# Mutating a helical minibinder against a putative pre-16S rRNA nuclease

The target was a putative pre-16S rRNA nuclease from an unclassified Acidobacteriota bacterium.

Target sequence: MRWLALDVGSRRVGVAVCDADERVASPLRALDYTGPEGLAGAVAALVRTWEADGIVVGVPVTRSGQGRGERRVAGLVAALRRALAIPIETADESGTTRAAEELLVAAGVPRRRWPDLVDGIAARLILERHLKTRLGSLSQR

Starting binder sequence: SEELEEELREELEQFRRFVEFFEERVKKGDKEAKENFEYGYVVLLIVIIAILARLRREREREQ

Folding the sequences together gives this model.
């Protein structure tokens, strides 16, 4: 299946896409966060452009389970399910932003470039986790 | 470490497949594909550079 992965921030949404064989996870340019309905419309356009078969949305899980990010994702998922008939799943994105920042530090990337780059790296990490989980499930048989 | 070397090999393979994934769409003149290719190219290059930097630091500490 071709998946789109979303890393939903307060201002920006990181995006990644995979090939139909689930072998390569490609970062895409981020979207602006325009609220759940506006973003659902923009994501639906990406689904058509990239011929996506499913969507995975990263969830910034907190200890309380009641964070602003968790609510934002829940609103988006509800809007996506109203707009699209394809599978919409969630994945724990704990540590993906930190991992993206550590990559940027290791590569010596100036911090002024981080806002444009962190989103794509984090979305790609979410997608890679999702694809690995799917591979593990398929190999159980 | 063997883990970092495997990570590098996997990222290089991902980079090669990334180029193949976008190549057809870019050849067809898809402007959105070209912009995303340029963005993704930079992101993947950064990931590879980060792994190489970690490997170099690891080898320097072992010497």
């Amino acid at each position: 299946m071709r998946w789109l992965a979303l890393d939903v921030g307060s201002r920006r949404v990181g995006v990644a896409v995979c090939d139909a064989d689930e072998r390569v996870a490609s970062p895409l340019r981020a979207l602006d966060y325009t609220g759940p309905e506006g973003l659902a419309g923009a994501v639906a356009a990406l689904v058509r452009t990239w011929e996506a078969d499913g969507i995975v949305v990263g969830v910034p899980v907190t200890r309380s389970g009641q964070g602003r990010g968790e609510r934002r994702v829940a609103g988006l998922v509800a809007a996506l399910r109203r707009a699209l008939a394809i599978p919409i799943e969630t994945a724990d994105e704990s540590g993906t932003t930190r991992a993206a920042e550590e990559l940027l530090v290791a590569a010596g990337v100036p911090r002024r470039r981080w806002p444009d780059l962190v989103d794509g790296i984090a979305a790609r990490l979410i997608l890679e986790r999702h694809l690995k989980t799917r591979l593990g499930s398929l190999s159980q048989r | 470490s063997e883990e970092l070397e495997e990570e590098l090999r996997e990222e290089l393979e991902q980079f090669r497949r990334f180029v193949e994934f976008f190549e057809e769409r870019v050849k067809k003149g898809d402007k959105e594909a070209k912009e995303n290719f340029e963005y993704g190219y930079v992101v993947l290059l950064i990931v590879i550079i980060a792994i190489l930097a970690r490997l170099r630091r690891e080898r320097e500490r072992e010497q």

The binder had two helices. The first lay along the target's Arg23–Ser26 stretch and reached Trp50. The second crossed the target's Pro27–Arg29 and continued over a helical surface including Leu103, Ala107, Leu117 and Ile121.

All structures and binding effects here were computed, and none was measured. Each trial was compared with the baseline, the best design up to that point. Mutated residues belong to the binder, and the partners they touch belong to the target.

## Trial 1: Glu11→Trp/Asn36→Tyr/Val43→Leu

Glu11 formed a salt bridge with Arg124. Asn36 touched Leu28 and Trp50 and hydrogen-bonded to the Arg29 backbone, while Val43 rested on Pro27 and Ile121. Predicted affinity decreased sharply. The complex could not be modelled reliably; all three replacements were larger, so crowding was one possible cause.

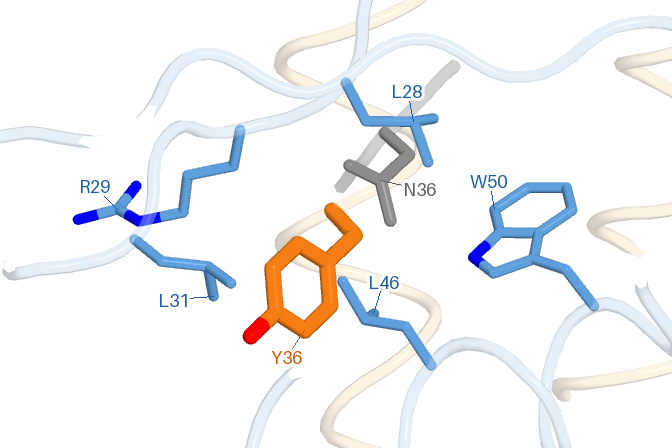
Asn36→Tyr near target Leu28, Arg29 and Trp50, with the old side chain gray, the new one orange and target residues blue. Dashes in these pictures mark polar contacts in a single prediction; a bond that most other predictions lack is treated as absent in the text.

## Trial 2: Glu32→Ala

Glu32 only grazed Leu46, Thr49 and Trp50. This mutation was expected to help, and it entered the baseline. Ala32 packed against Trp50, suggesting that a small nonpolar group suited the indole ring better than a long, charged one.

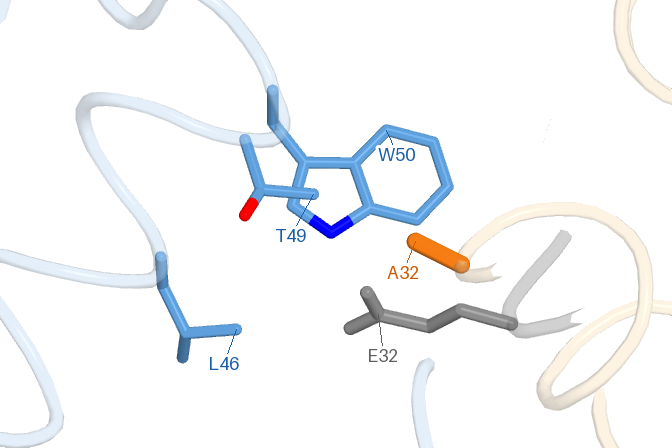
Glu32→Ala beside target Leu46, Thr49 and Trp50.

## Trial 3: Lys31→Pro/Asn36→Asp/Ile46→Asp/Val47→Pro

Lys31 had no lasting contact, Asn36 held Leu28 and Arg29, Ile46 lay on Val109 and Leu117, and Val47 brushed Leu103 and Arg124. The variant was a far poorer predicted binder, with no dependable placement. Prolines probably disrupted the helix, and Asp46 would have put charge against a hydrophobic patch.

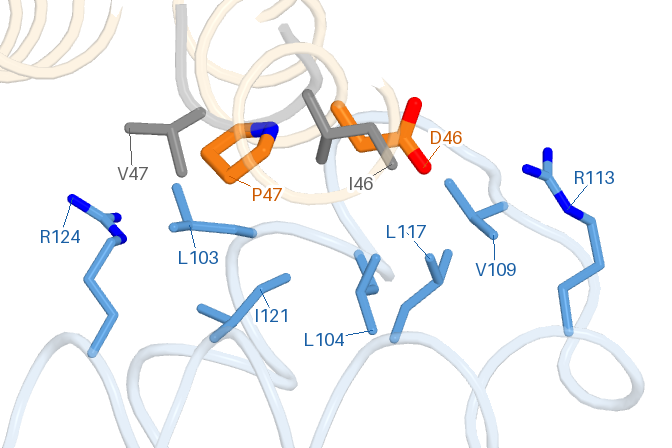
Ile46→Asp/Val47→Pro near target Leu103, Val109, Leu117 and Arg124.

## Trial 4: Gly40→Thr

Gly40 scarcely reached Pro27. Predicted affinity stayed about the same, and the baseline was kept. Thr40 packed on Ser26 and Pro27 and hydrogen-bonded to the Pro27 backbone, but binder Phe18 lost Ser26, possibly offsetting the gain.

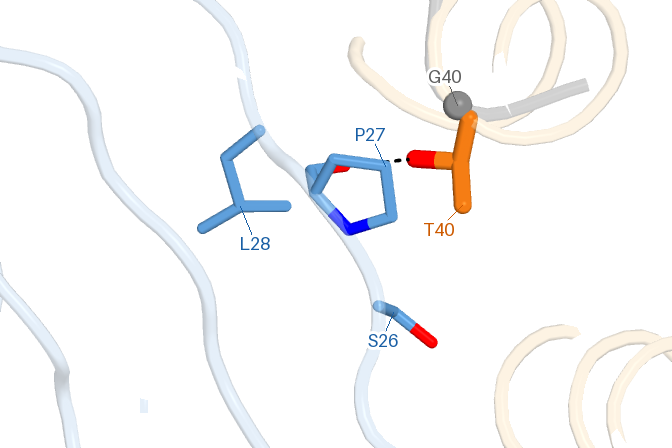
Gly40→Thr beside target Ser26, Pro27 and Leu28.

## Trial 5: Phe18→Glu/Ala32→Thr/Asn36→Arg/Ala50→Gln

Phe18 touched Ser26, Ala32 touched Trp50, and Asn36 met Leu28 and Arg29. Ala50 nestled against Leu103, Ala106 and Ala107. Together these mutations were expected to hurt greatly. No credible complex emerged, perhaps because several snug positions received bulkier or more polar groups.

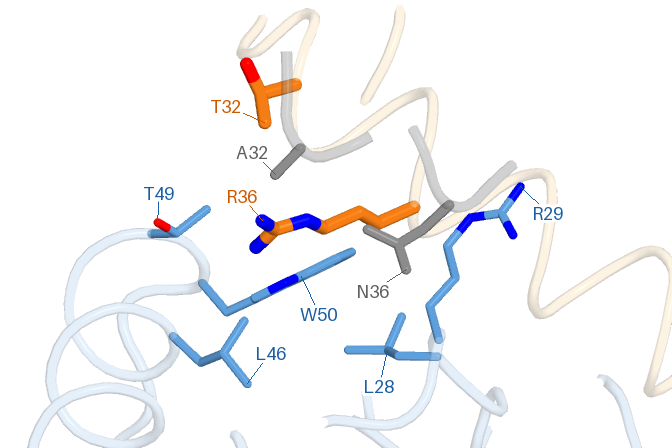
Asn36→Arg/Ala32→Thr near target Leu28, Arg29 and Trp50.

## Trial 6: Asn36→Asp/Tyr39→Ser/Val43→Thr/Leu44→Ala

Tyr39 spanned Pro27–Arg29 and hydrogen-bonded to the backbones of Asp116 and Gly120. Asn36 bonded to Arg29, Val43 covered Pro27 and Ile121, and Leu44 touched Pro27 and Arg124. Predicted affinity was lower. Thr43 retained its contacts, but Ser39 and Ala44 hardly reached the target. Asp36 lost the backbone bond, plausibly because aspartate lacks asparagine's side-chain hydrogen-bond donor.

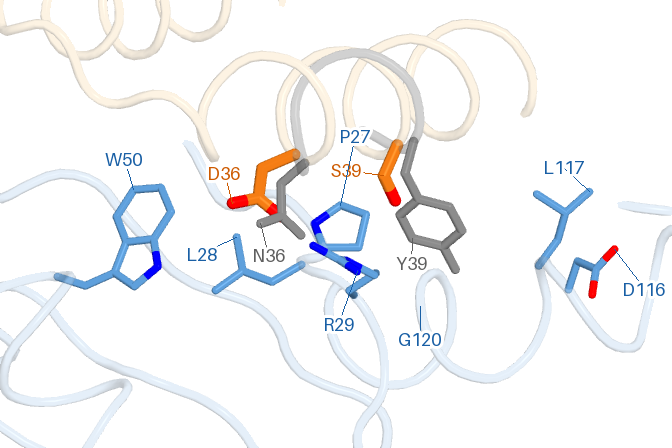
Tyr39→Ser/Asn36→Asp near target Pro27, Arg29, Asp116 and Gly120.

## Trial 7: Arg25→Leu

Arg25 lay against Trp50, close to the like-charged Arg2. The mutation was expected to reduce affinity. Leu25 only skimmed Trp50, and binder Ala32 lost that ring too. Arginine's reach apparently outweighed any repulsion from Arg2.

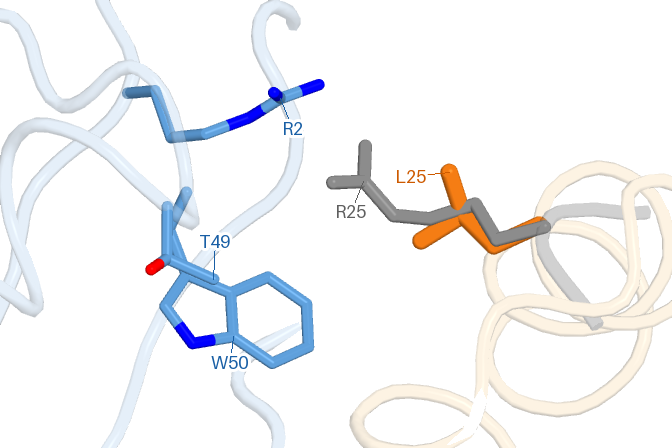
Arg25→Leu near target Arg2, Thr49 and Trp50.

## Trial 8: Glu11→Gln/Gln14→Ser/Tyr39→Met/Ile46→Phe

Glu11 and Gln14 both engaged Arg124, and Gln14 also touched Val24. Tyr39 bridged Pro27–Arg29 to Asp116 and Gly120, while Ile46 covered Val109 and Leu117. This was a poorer predicted binder. Gln11 hydrogen-bonded to Arg124 and Glu128, and Phe46 added Ala107. However, the salt bridge vanished, Ser14 made little contact, and Met39 lost Asp116 and Gly120. Any of these losses could have contributed.

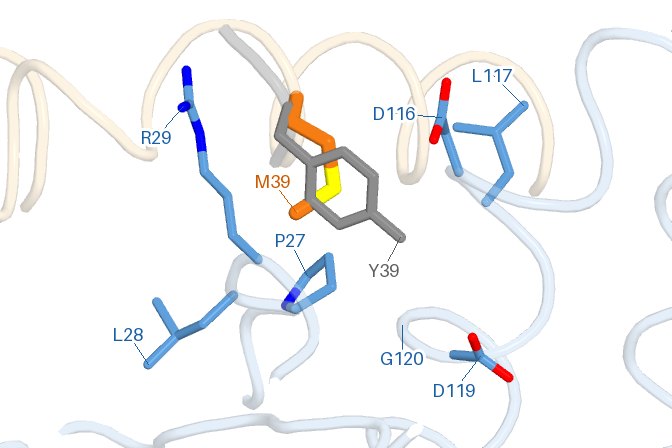
Tyr39→Met near target Pro27, Arg29, Asp116 and Gly120.

## Trial 9: Phe21→Ala/Phe22→Ile/Ala32→Glu/Arg54→Leu

Phe22 packed on Ser26 and Trp50, and Ala32 on Trp50. Phe21 lightly touched Arg2 and Trp50, and Arg54 skirted Glu102, Leu103 and Ala106. Predicted affinity decreased steeply. Leu54 gained Ala106, but positions 21, 22 and 32 all lost touch with Trp50, the likeliest source of the damage.

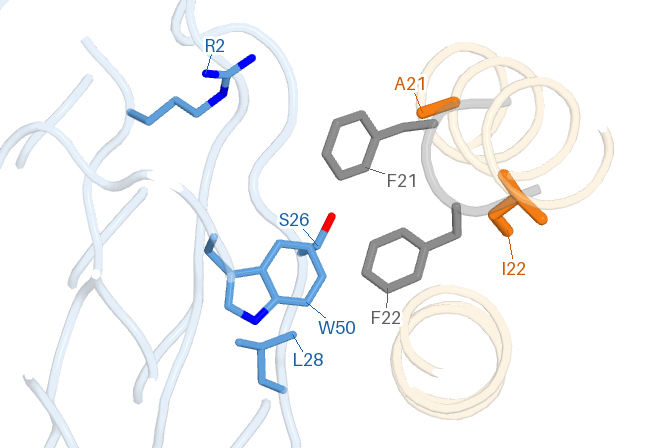
Phe22→Ile/Phe21→Ala near target Arg2, Ser26, Leu28 and Trp50.

## Trial 10: Ala50→Ser

Ala50 sat among Leu103, Ala106 and Ala107. Predicted affinity was essentially unchanged, so alanine stayed. Ser50 kept the same partners, suggesting that this spot tolerated a hydroxyl on a small side chain.

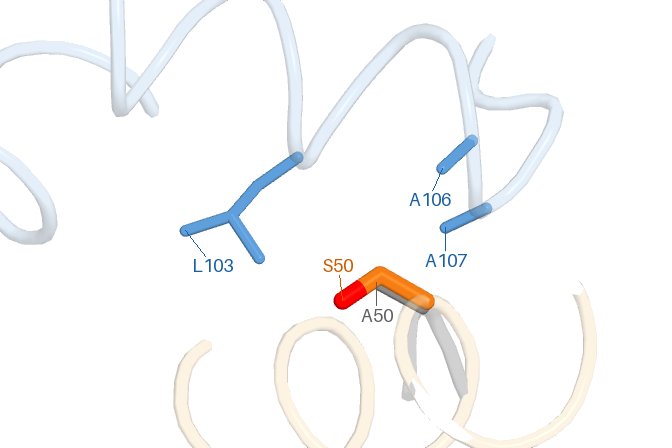
Ala50→Ser against target Leu103, Ala106 and Ala107.

## Trial 11: Glu11→Trp/Phe21→Tyr/Leu44→Met

Glu11 paired with Arg124, Phe21 grazed Arg2 and Trp50, and Leu44 touched Pro27 and Arg124. The combination was expected to hurt. Tyr21 reached Asp19 and Val24, and Met44 kept leucine's partners. Trp11 packed on Arg124 but could not pair with its charge, a plausible cost that this trial did not isolate.

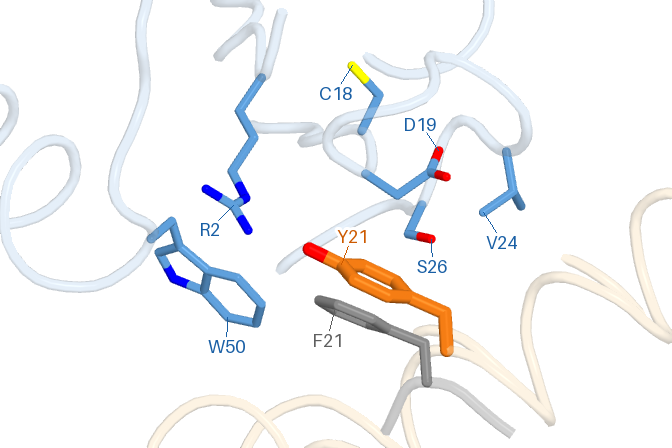
Phe21→Tyr near target Asp19, Val24 and Trp50.

## Trial 12: Arg17→Lys/Phe22→Ile/Ala32→Phe/Asn36→Arg

Arg17 lay on Val24 near the positive Arg23. Phe22 and Ala32 flanked Trp50, and Asn36 bonded to the Arg29 backbone. Predicted affinity was much lower. Lys17 preserved the charge conflict, Ile22 and Phe32 made no lasting contact, and Arg36 lost the hydrogen bond. The larger residues at 32 and 36 may not have fitted.

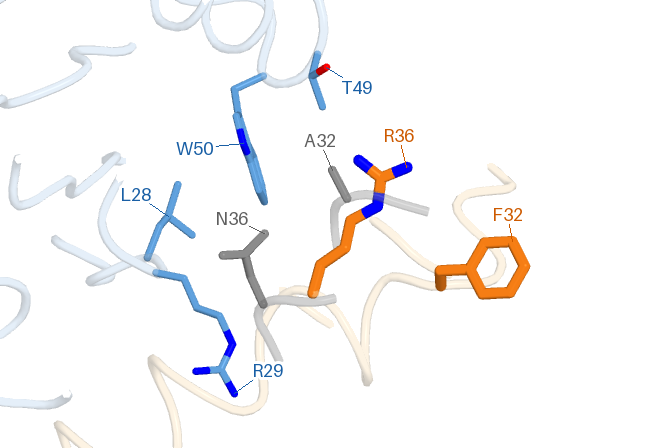
Asn36→Arg/Ala32→Phe near target Leu28, Arg29 and Trp50.

## Trial 13: Phe18→Tyr/Ala32→Leu/Asn36→Glu

Phe18 contacted Ser26, Ala32 contacted Trp50, and Asn36 engaged Leu28 and Arg29. These mutations were expected to reduce affinity substantially. Tyr18 kept Ser26 and Glu36 still bonded to the Arg29 backbone, but Leu32 lost Trp50 and Glu36 lost Leu28. Extra bulk again seemed unwelcome here.

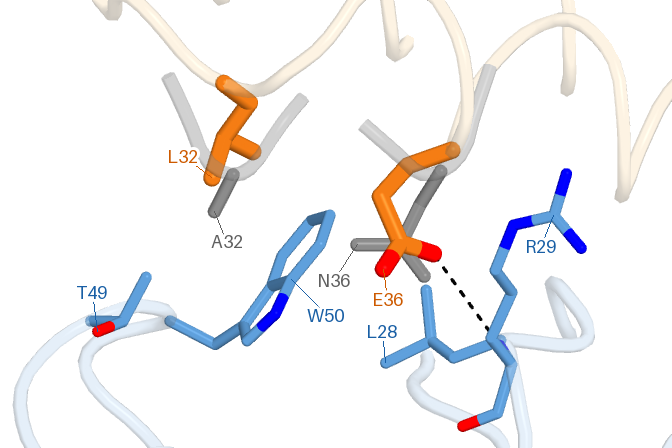
Asn36→Glu/Ala32→Leu near target Leu28, Arg29 and Trp50.

## Trial 14: Arg17→Leu/Gly40→Thr/Arg54→Met

Arg17 touched Val24 beside the like-charged Arg23, while Gly40 and Arg54 made only glancing contact with Pro27 and the Ala106 region, respectively. Predicted affinity increased, and all three mutations were carried forward. Leu17 packed on Arg23 and Val24 without repulsion, Met54 settled on Ala106, and Thr40 made the same contacts as in trial 4. Since Thr40 alone had been neutral, the gain probably involved Leu17, Met54 or both.

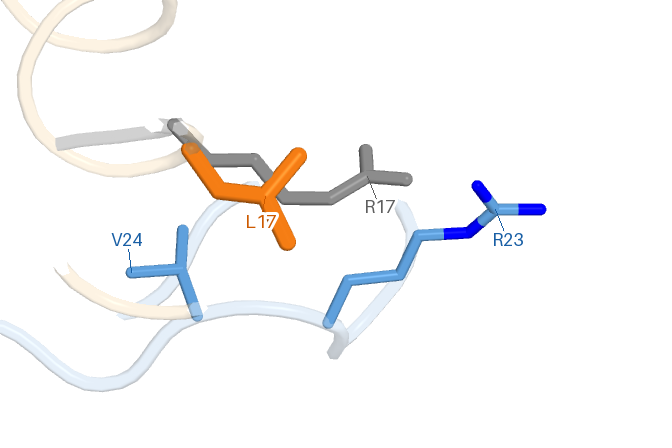
Arg17→Leu beside target Arg23 and Val24.

## Trial 15: Phe21→Lys/Val26→Ile/Asp30→Ser/Val47→Ile

Phe21 now touched Val17, Cys18, Asp19, Val24 and Trp50. Val26 had no stable partner, Asp30 brushed Thr49 and Trp50, and Val47 brushed Leu103 and Arg124. The variant was a better predicted binder and became the baseline. Lys21 formed a salt bridge with Asp19 and Ile47 packed on Arg124, whereas Ile26 and Ser30 made no persistent contact. Binder Glu13 also paired with Arg23. Better charge matching may have helped, though no mutation was tested alone.

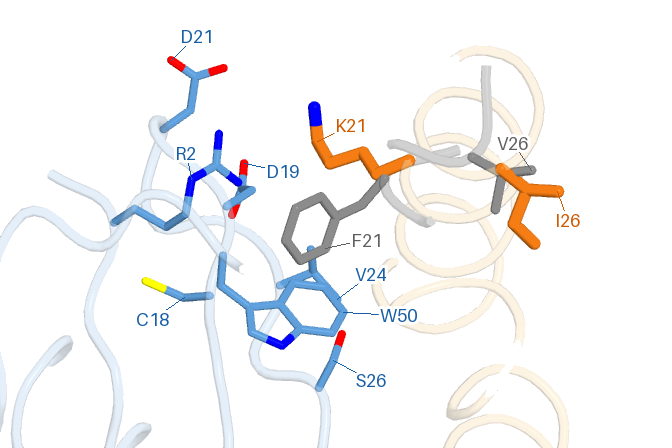
Phe21→Lys/Val26→Ile near target Asp19, Val24 and Trp50.

## Trial 16: Glu11→Asp/Leu17→Ser/Tyr39→Met/Ile47→Leu

Glu11 and Ile47 engaged Arg124, Leu17 covered Arg23 and Val24, and Tyr39 linked Pro27–Arg29 with Asp116 and Gly120. Predicted affinity was far lower, and the binder's position became uncertain. Shortening residues 11 and 17 while removing tyrosine's ring and hydroxyl may have loosened both helices.

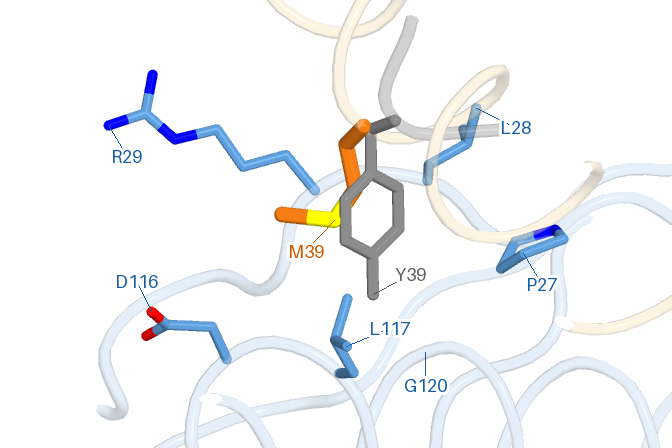
Tyr39→Met near target Pro27, Leu28, Asp116 and Gly120.

## Trial 17: Val42→Thr

Val42 made marginal contact with Leu117. The mutation was expected to make little difference and was not retained. The similarly shaped Thr42 only grazed Arg113 and Leu117, consistent with a peripheral position.

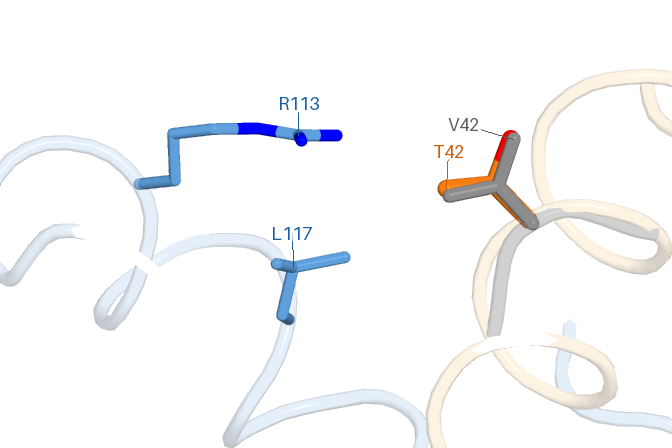
Val42→Thr near target Arg113 and Leu117.

## The overall best design

The best design came from trial 15 and carried Arg17→Leu/Phe21→Lys/Val26→Ile/Asp30→Ser/Glu32→Ala/Gly40→Thr/Val47→Ile/Arg54→Met. It was a far better predicted binder than the start, with a confidently modelled interface.

Final binder sequence: SEELEEELREELEQFRLFVEKFEERIKKGSKAAKENFEYTYVVLLIIIIAILAMLRREREREQ

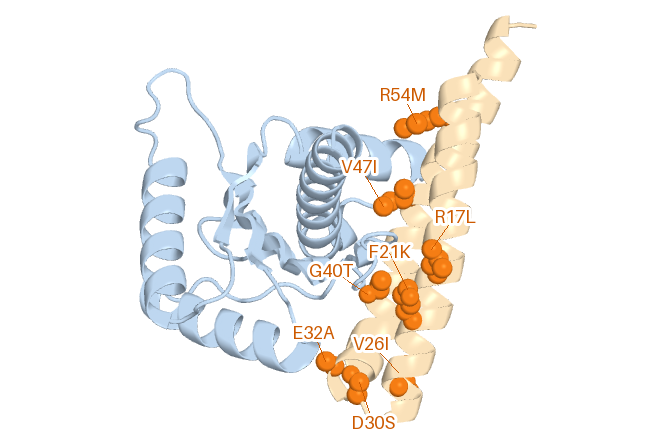
The final complex, with the target pale blue, the binder pale orange and side chains that differ from the start as orange spheres.

## What the predictions favor at this target

The clearest evidence came from single mutations around the target's Trp50, where the predictions favored a small alanine at binder position 32 and a long arginine at 25. Grouped mutations also supported keeping the aromatic Phe22 there, a compact amide at 36 for the Arg29 backbone, and Tyr39 to reach from Pro27 to Asp116 and Gly120.

Further along the second helix, the favored design used aliphatic residues at 43, 44, 46 and 47, a small residue at 50 and methionine at 54. On the first helix, it matched Glu11 to the target's Arg124, Glu13 to Arg23 and Lys21 to Asp19, with a neutral leucine at 17 against Arg23 and Val24.

The predictions disfavored variants with bulk at 32 or 36, prolines in the second helix, charge at 46, or loss of Tyr39 or Glu11, although these changes always came in combination with others.